Side-chain changes in a nanobody against a response regulatory domain

The target was a response regulatory domain-containing protein from Gammaproteobacteria.

Target sequence: MNRKLLVVEDNEYKRKRIIELIASNLVGWDIDECYSFNSAWQLISKNNYSVILLDMSLPTFDKTESEPGGAFRVFGGKELARKMSKRKITSKIIFVTQYKNFSDNTNSCSFDSLKSELLEEYYESCVGFILYSNTKSEWRDDLVTAISEVKQ

Starting nanobody: QVQLQESGGGLVQAGGSLRLSCTTSGRGFSDYTHSWFRQAPGEEREFVGAIFALDGDTYYADSVKGRFTISRDNAKNTFYLQMNSLKTEDTAVYYCAALRLRSSGNRHELSLYWGQGTQVTVSS

A model of the two together, with the target as the first chain:
């Protein structure tokens, strides 16, 4: 019986690169994908994922050709981690983001400060915080290692 | 459906070289991410390397980095594993694999196909 992994990412190119790395490299995983805060929460609520790969910034709803995806949540990944913690969901979270700085109308922080906060506050569930790049490859080793180290 | 056939396995002395080939059937060869795995007796199947469909970049397991090279020939629907500086630890059955990611009406379709395997034996 394969373990379940969820990829939460609205950028199609980034999402496909992540999935092709995992699926071509790691055996024993069933991979699901979703593209928004709401679709991620629906899947997380219905399934027992061992690992969730989670972008920090997410649209509220899935984008379609006719729909823009609703409000953009700069800290959507953090919100999901908080919801999971409150519901005592034990899935491991690996954050995968391409931004070095995050800000909205209320809050602002750097990649490093957000990483430190999440690893300390959610130390039981957050097992990685990775900077993705379209042009650099270091994220590949980091991601494969983080997934491979998840027990259970 | 895609079918894969490995060839080129055999017996070689440590320090030697072999080139494995994996010929694919079906359409859309260039749309696949192509990879190699290996399995030694009593061990789990382990990743060797891949060449990605989306950008053509390659990625190798640490144990083979610098010694093995993956390449493709789109005209022949074939991809290769060039194995240099072989060690006895490289002895295994080698499997090729092809992965396709497709968008459909539900925006996700993952297809993974495996070859039957070819034995590589590296003697000391």
């Amino acid at each position: 019986m394969n373990r379940k992994l969820l990829v939460v990412e609205d950028n199609e190119y980034k999402r496909k690169r992540i999935i092709e790395l995992i699926a071509s490299n790691l055996v024993g995983w069933d991979i699901d994908e979703c593209y928004s805060f709401n679709s991620a929460w629906q899947l997380i609520s219905k399934n027992n994922y061992s690992v969730i790969l989670l972008d920090m910034s997410l649209p509220t709803f899935d984008k379609t050709e006719s729909e823009p995806g609703g409000a953009f949540r700069v800290f959507g990944g953090k919100e999901l981690a908080r919801k999971m913690s409150k519901r005592k969901i034990t899935s491991k979270i690996i954050f995968v983001t391409q931004y070095k700085n995050f800000s909205d109308n209320t809050n602002s922080c750097s990649f490093d400060s957000l990483k430190s906060e999440l690893l300390e506050e959610y130390y039981e569930s957050c097992v990685g915080f990775i900077l993705y790049s379209n042009t650099k490859s270091e994220w590949r080793d980091d991601l494969v290692t983080a997934i491979s180290e998840v027990k259970q | 459906q895609v079918q894969l056939q490995e060839s080129g396995g055999g017996l070689v002395q440590a320090g030697g070289s072999l080139r494995l080939s994996c010929t694919t059937s079906g359409r859309g060869f260039s749309d696949y991410t192509h990879s190699w795995f290996r399995q030694a007796p009593g061990e789990e199947r382990e990743f060797v390397g891949a060449i990605f469909a989306l950008d053509g970049d390659t990625y190798y397991a640490d144990s083979v980095k610098g010694r093995f090279t993956i390449s493709r020939d789109n005209a022949k629907n074939t991809f290769y594993l060039q194995m240099n500086s072989l060690k006895t630890e490289d002895t295994a059955v080698y499997y090729c694999a092809a992965l396709r990611l497709r968008s459909s009406g539900n925006r996700h379709e993952l297809s993974l196909y495996w070859g039957q395997g070819t034995q590589v034996t590296v003697s000391s």

Binding was never measured; every structure and outcome here was computed by a structure prediction model.

Round 1 changed F to V at position 52, in the binder's CDR2, where the ring lay against target E20, L21 and R140. The variant ranked worse than the start. The nanobody adopted a different pose, with valine only grazing target N38 and W41, which suggested that the large ring helped hold it in place.

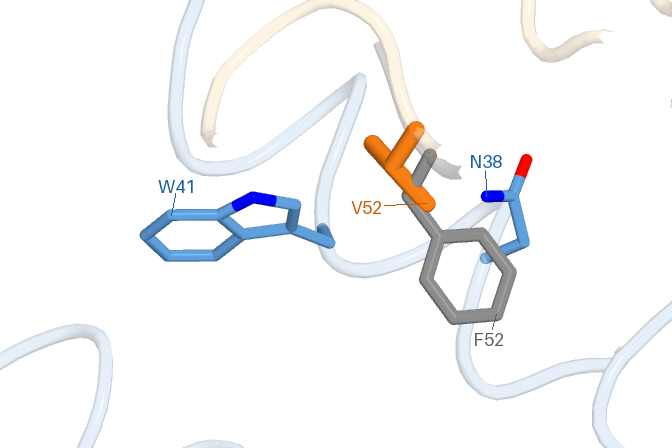
F to V at position 52, overlaid in the new pose, with the old side chain gray, the new one orange and target N38 and W41 blue. Only one of the repeated predictions is pictured each time, with dashes for its possible hydrogen bonds; some don't hold up in repeat predictions, and the text doesn't count them.

Round 2 tried L to R at position 54, a CDR2 residue resting on target K16, R17 and E20. The predicted effect was strongly negative. The model could not place the binder reliably, perhaps because arginine brought positive charge next to two basic target residues.

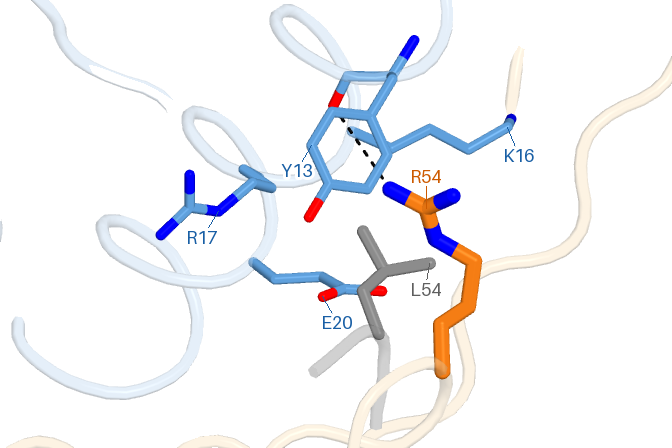
L to R at position 54, with target Y13, K16, R17 and E20.

Round 3 returned to the ring covering target E20, L21 and R140, with F to P at position 52. This ranked far worse. No dependable pose emerged; proline removed the aromatic surface and may also have distorted the CDR2 backbone.

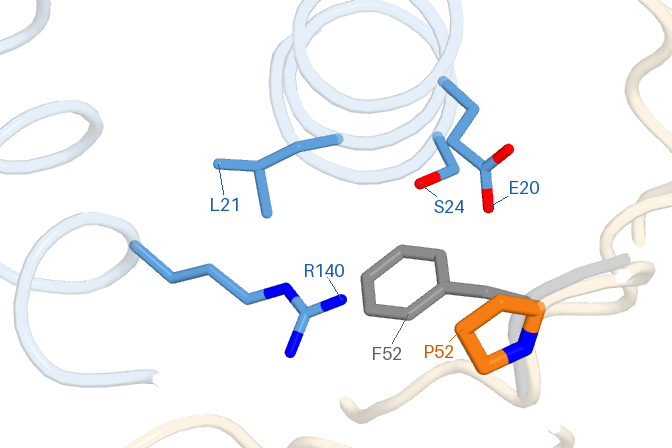
F to P at position 52, overlaid in the earlier pose, with target E20, L21, S24 and R140.

In round 4, the change was L to E at position 110, in CDR3, where leucine touched target A23. The ranking hardly moved. Glutamate only skimmed target A23, W29 and I31, so the leucine it replaced had probably contributed little.

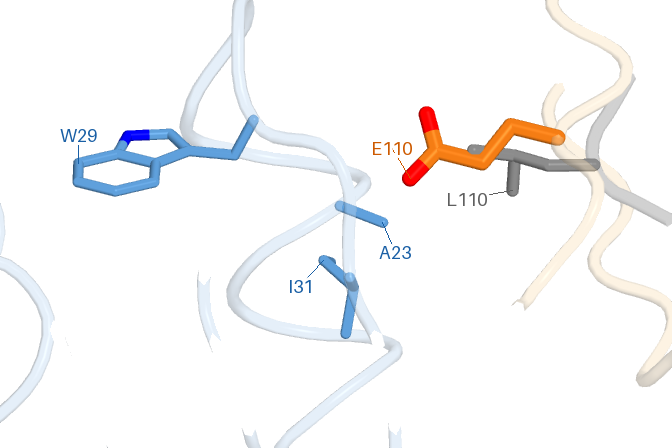
L to E at position 110, overlaid in the new pose, with target A23, W29 and I31.

Round 5 replaced the same leucine beside target A23, changing L to I at position 110. The modelled interface improved greatly, and this variant became the current lead. Isoleucine settled against target I19 and I31, while binder N106 gained contact with target Y35. The two side chains are isomers, so the gain probably came from a shape better suited to this hydrophobic patch.

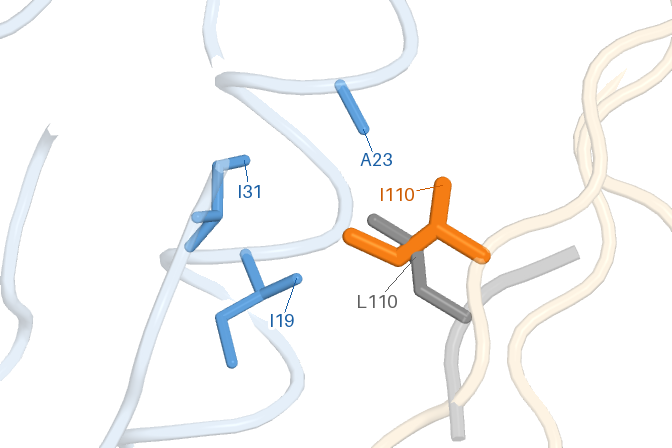
L to I at position 110, with target I19, A23 and I31.

Round 6 changed I to V at position 110, the residue now lying on target I19 and I31. By the model, this variant was less likely to bind than the current lead. Valine made only a faint contact with target A23. It branches like isoleucine but, one carbon shorter, apparently could not reach the patch.

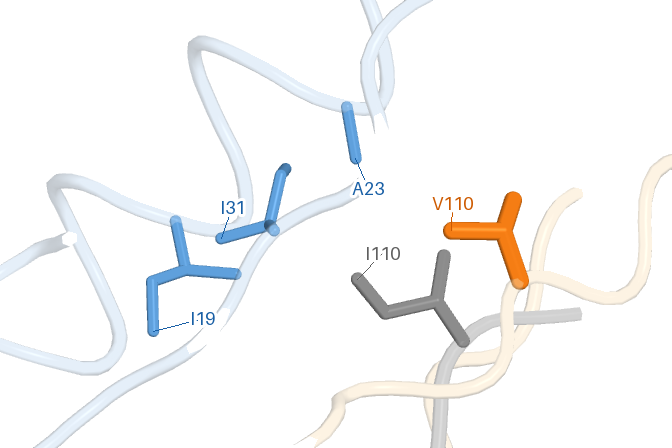
I to V at position 110, with target I19, A23 and I31.

Round 7 tested F to D at position 52, whose ring still met target E20, L21 and R140. The modelled interface deteriorated. The binder took another pose, with aspartate hydrogen bonding to target W41. Like valine and proline, aspartate presumably lacked the broad nonpolar face this site favored.

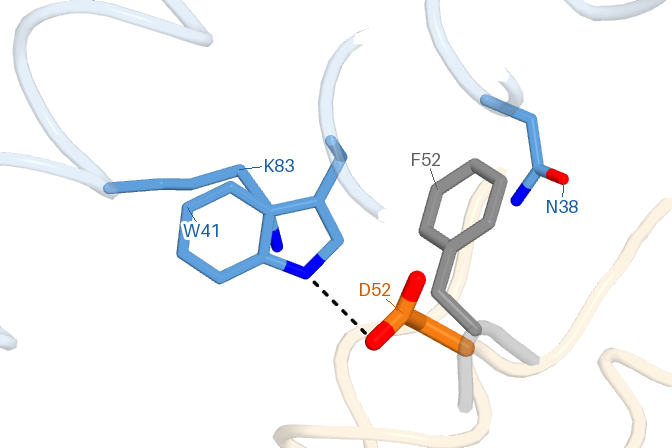
F to D at position 52, overlaid in the new pose, with target N38, W41 and K83.

Round 8 brought A to K at position 53, in CDR2, where the backbone hydrogen bonded to target E20. The predicted effect was neutral. Lysine kept that bond, which plausibly depended little on the side chain.

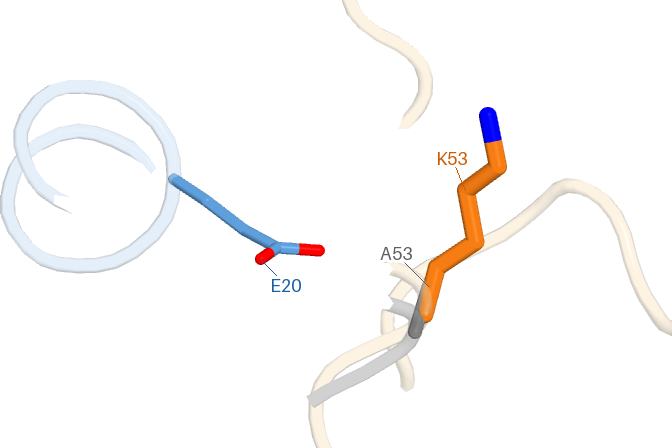
A to K at position 53, with target E20.

Round 9 changed R to Y at position 107, a CDR3 residue with a backbone hydrogen bond to target Y35. The design ranked worse. Tyrosine found no lasting contact, and neighboring binder N106 also lost its hold on Y35, hinting that this stretch of loop had shifted.

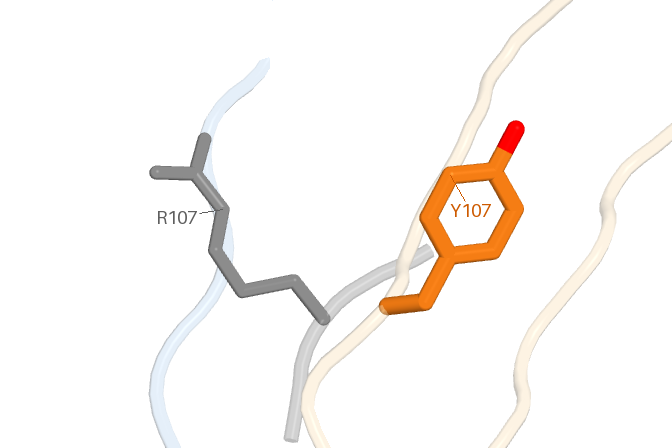
R to Y at position 107, overlaid in the new pose.

Round 10 tried H to V at position 108, in CDR3, where histidine lay against target K16 and E33 and hydrogen bonded to the latter. The predicted effect was positive, and the variant, carrying both V108 and I110, became the current lead. Valine contacted target I19, I31 and E33 and formed a backbone-to-backbone hydrogen bond with I31. Being nonpolar and inclined to extended conformations, it likely suited both the hydrophobic patch and pairing with the target's strand.

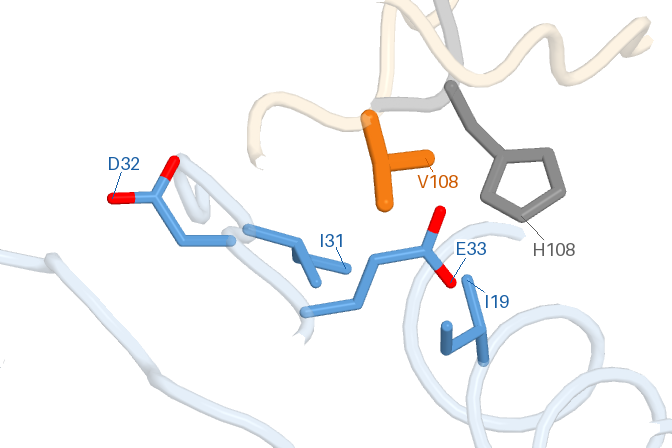
H to V at position 108, overlaid in the new pose, with target I19, I31, D32 and E33.

Round 11 changed I to M at position 110, which in the current lead rested on target I31. The two ranked about equally, so isoleucine stayed. Methionine touched target A23 and I31. Reaching I31 may be what mattered here, since leucine, glutamate and valine had made no firm contact with it, although those were tested alongside binder H108.

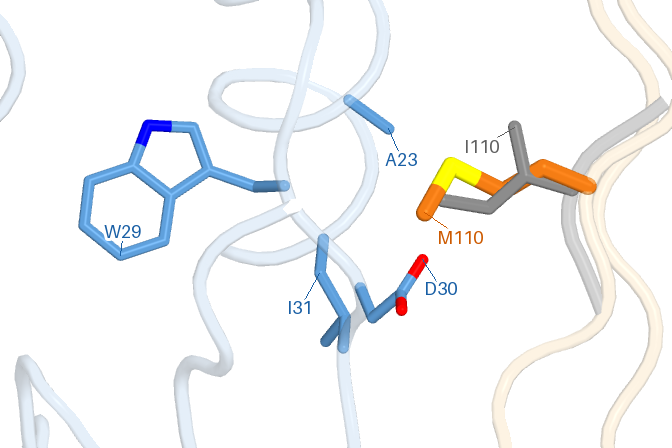
I to M at position 110, with target A23, W29, D30 and I31.

In round 12 came G to A at position 105, a CDR3 residue that just brushed target Y35. The modelled interface was essentially unchanged. Alanine's contact was equally faint, so its methyl group seemed to add nothing.

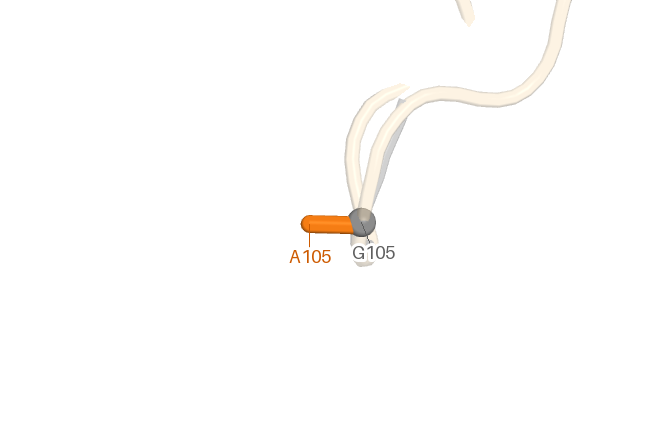
G to A at position 105.

Round 13 tested D to E at position 55, in CDR2, where aspartate hydrogen bonded to target Y13 and formed a salt bridge with target R17. The ranking held steady. Glutamate kept the bond to Y13, while binder D57 took over the bridge to R17, possibly compensating for its loss.

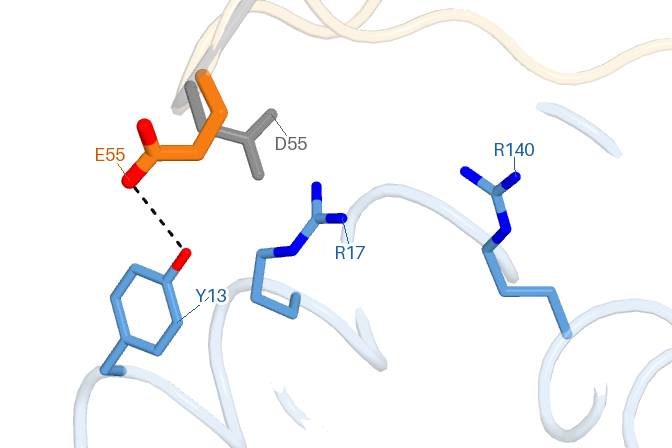
D to E at position 55, with target Y13, R17 and R140.

Round 14 changed S to T at position 111, a CDR3 residue without a consistent target partner. By the model, binding was about as likely as before. Threonine had no partner either, which probably explained the indifference.

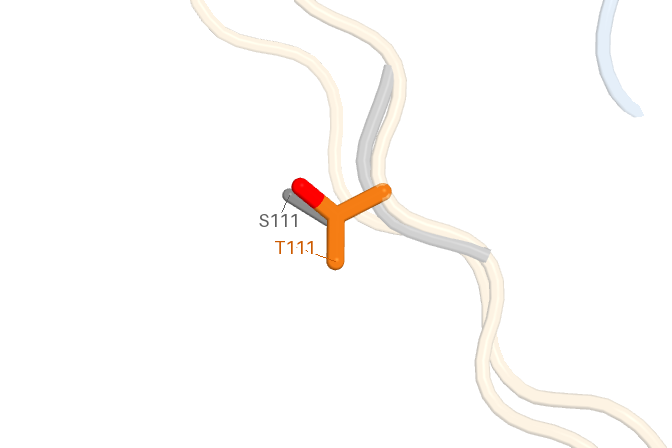
S to T at position 111.

Round 15 tried Y to R at position 59, in CDR2, where tyrosine leaned on target L21, R140 and D141 and hydrogen bonded to D141. The predicted effect was negligible. Arginine formed a salt bridge with D141, hydrogen bonded to target N25 and touched target V144, apparently an even trade for the ring's contacts.

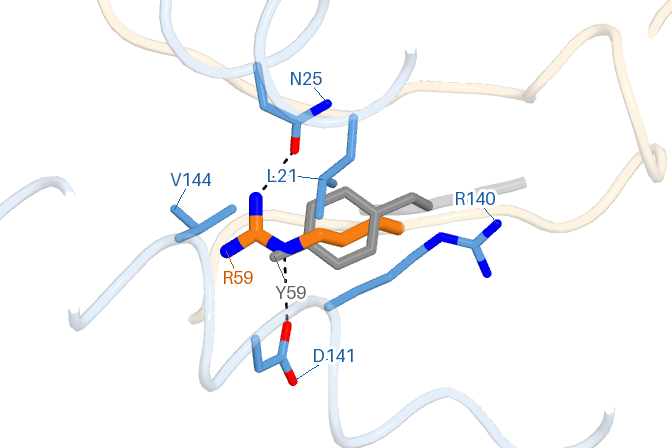
Y to R at position 59, with target L21, N25, R140, D141 and V144.

Round 16 changed T to E at position 58, a CDR2 residue in marginal contact with target R140. It ranked level with the current lead. Glutamate formed no stable contact, so its charge presumably sat too far from R140 to matter.

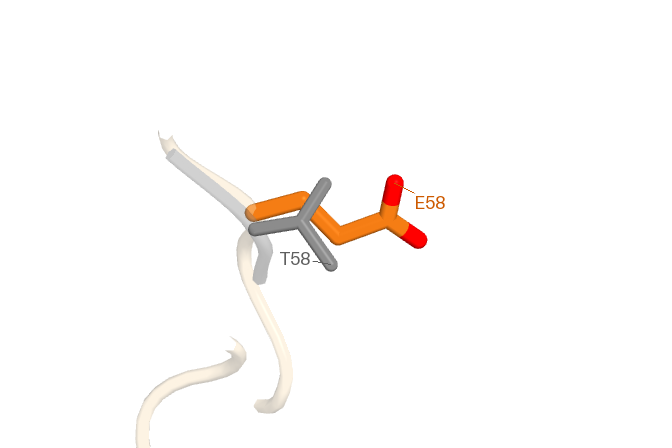
T to E at position 58.

Round 17 tested A to S at position 53, whose backbone bonded to target E20. The modelled interface neither improved nor deteriorated. Serine kept that bond and added one from its hydroxyl to E20. Such a bond may do little more than replace those both groups would make with water.

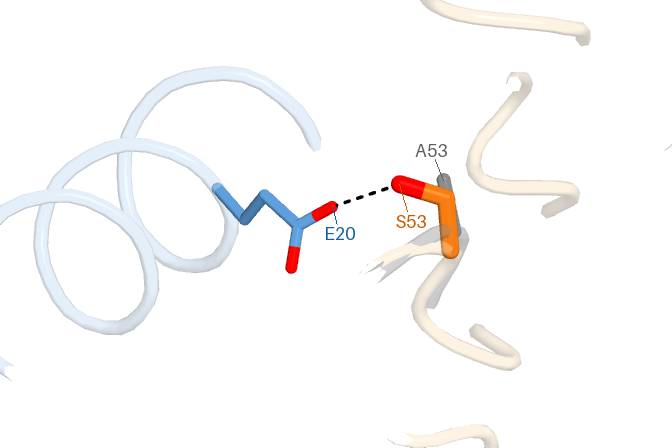
A to S at position 53, with target E20.

Round 18 changed S to G at position 104, a CDR3 residue with no persistent hold on the target. The ranking stayed much the same. Glycine likewise made no regular contact, suggesting that the side chain was dispensable.

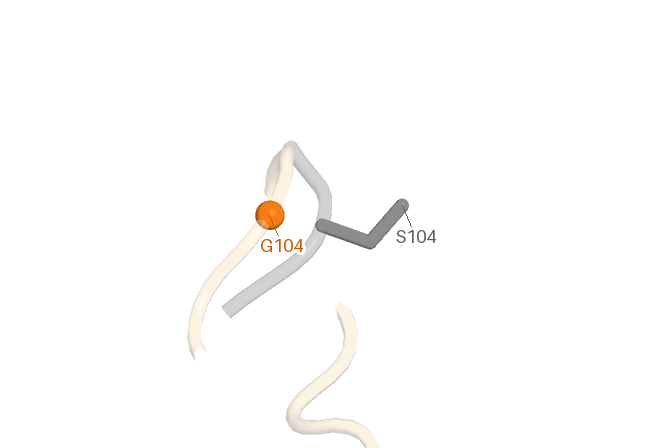
S to G at position 104.

The best design overall was the lead from round 10, which ranked far better than the start and had a confidently predicted interface. It carried only L to I at position 110 and H to V at position 108.

Best design: QVQLQESGGGLVQAGGSLRLSCTTSGRGFSDYTHSWFRQAPGEEREFVGAIFALDGDTYYADSVKGRFTISRDNAKNTFYLQMNSLKTEDTAVYYCAALRLRSSGNRVEISLYWGQGTQVTVSS

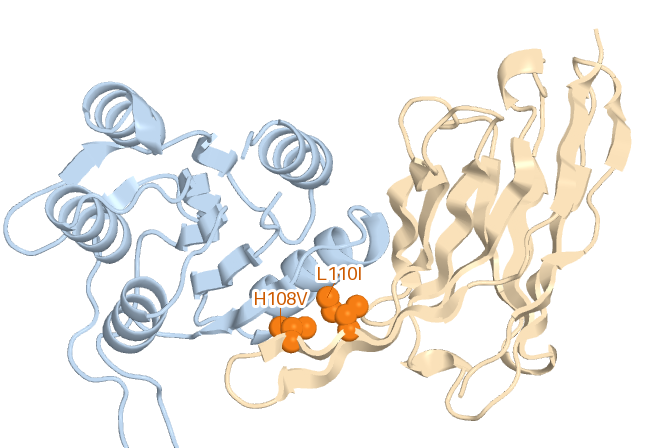
The whole final complex, with the target pale blue, the binder pale orange and the side chains of binder V108 and I110 as orange spheres.

For this target, the predictions favored nonpolar side chains of the proper shape at two sites. In CDR3, they preferred valine at 108, lying on target I19 and I31 and pairing with the strand, and isoleucine or methionine at 110 to reach I31. In CDR2, they preferred the aromatic F52 over target E20 and L21, and leucine at 54 against target Y13, K16 and R17.

Polar contacts surrounded these sites. Arginine was favored over tyrosine at binder position 107, and in the best design it formed a salt bridge with target D32. Either acidic residue served at 55, and tyrosine or arginine at 59, while positions 53, 58, 104, 105 and 111 tolerated the changes tried without gain. The predictions argued against removing the ring at 52, especially for proline, against arginine at 54 beside the target's basic residues, and against shortening isoleucine to valine at 110.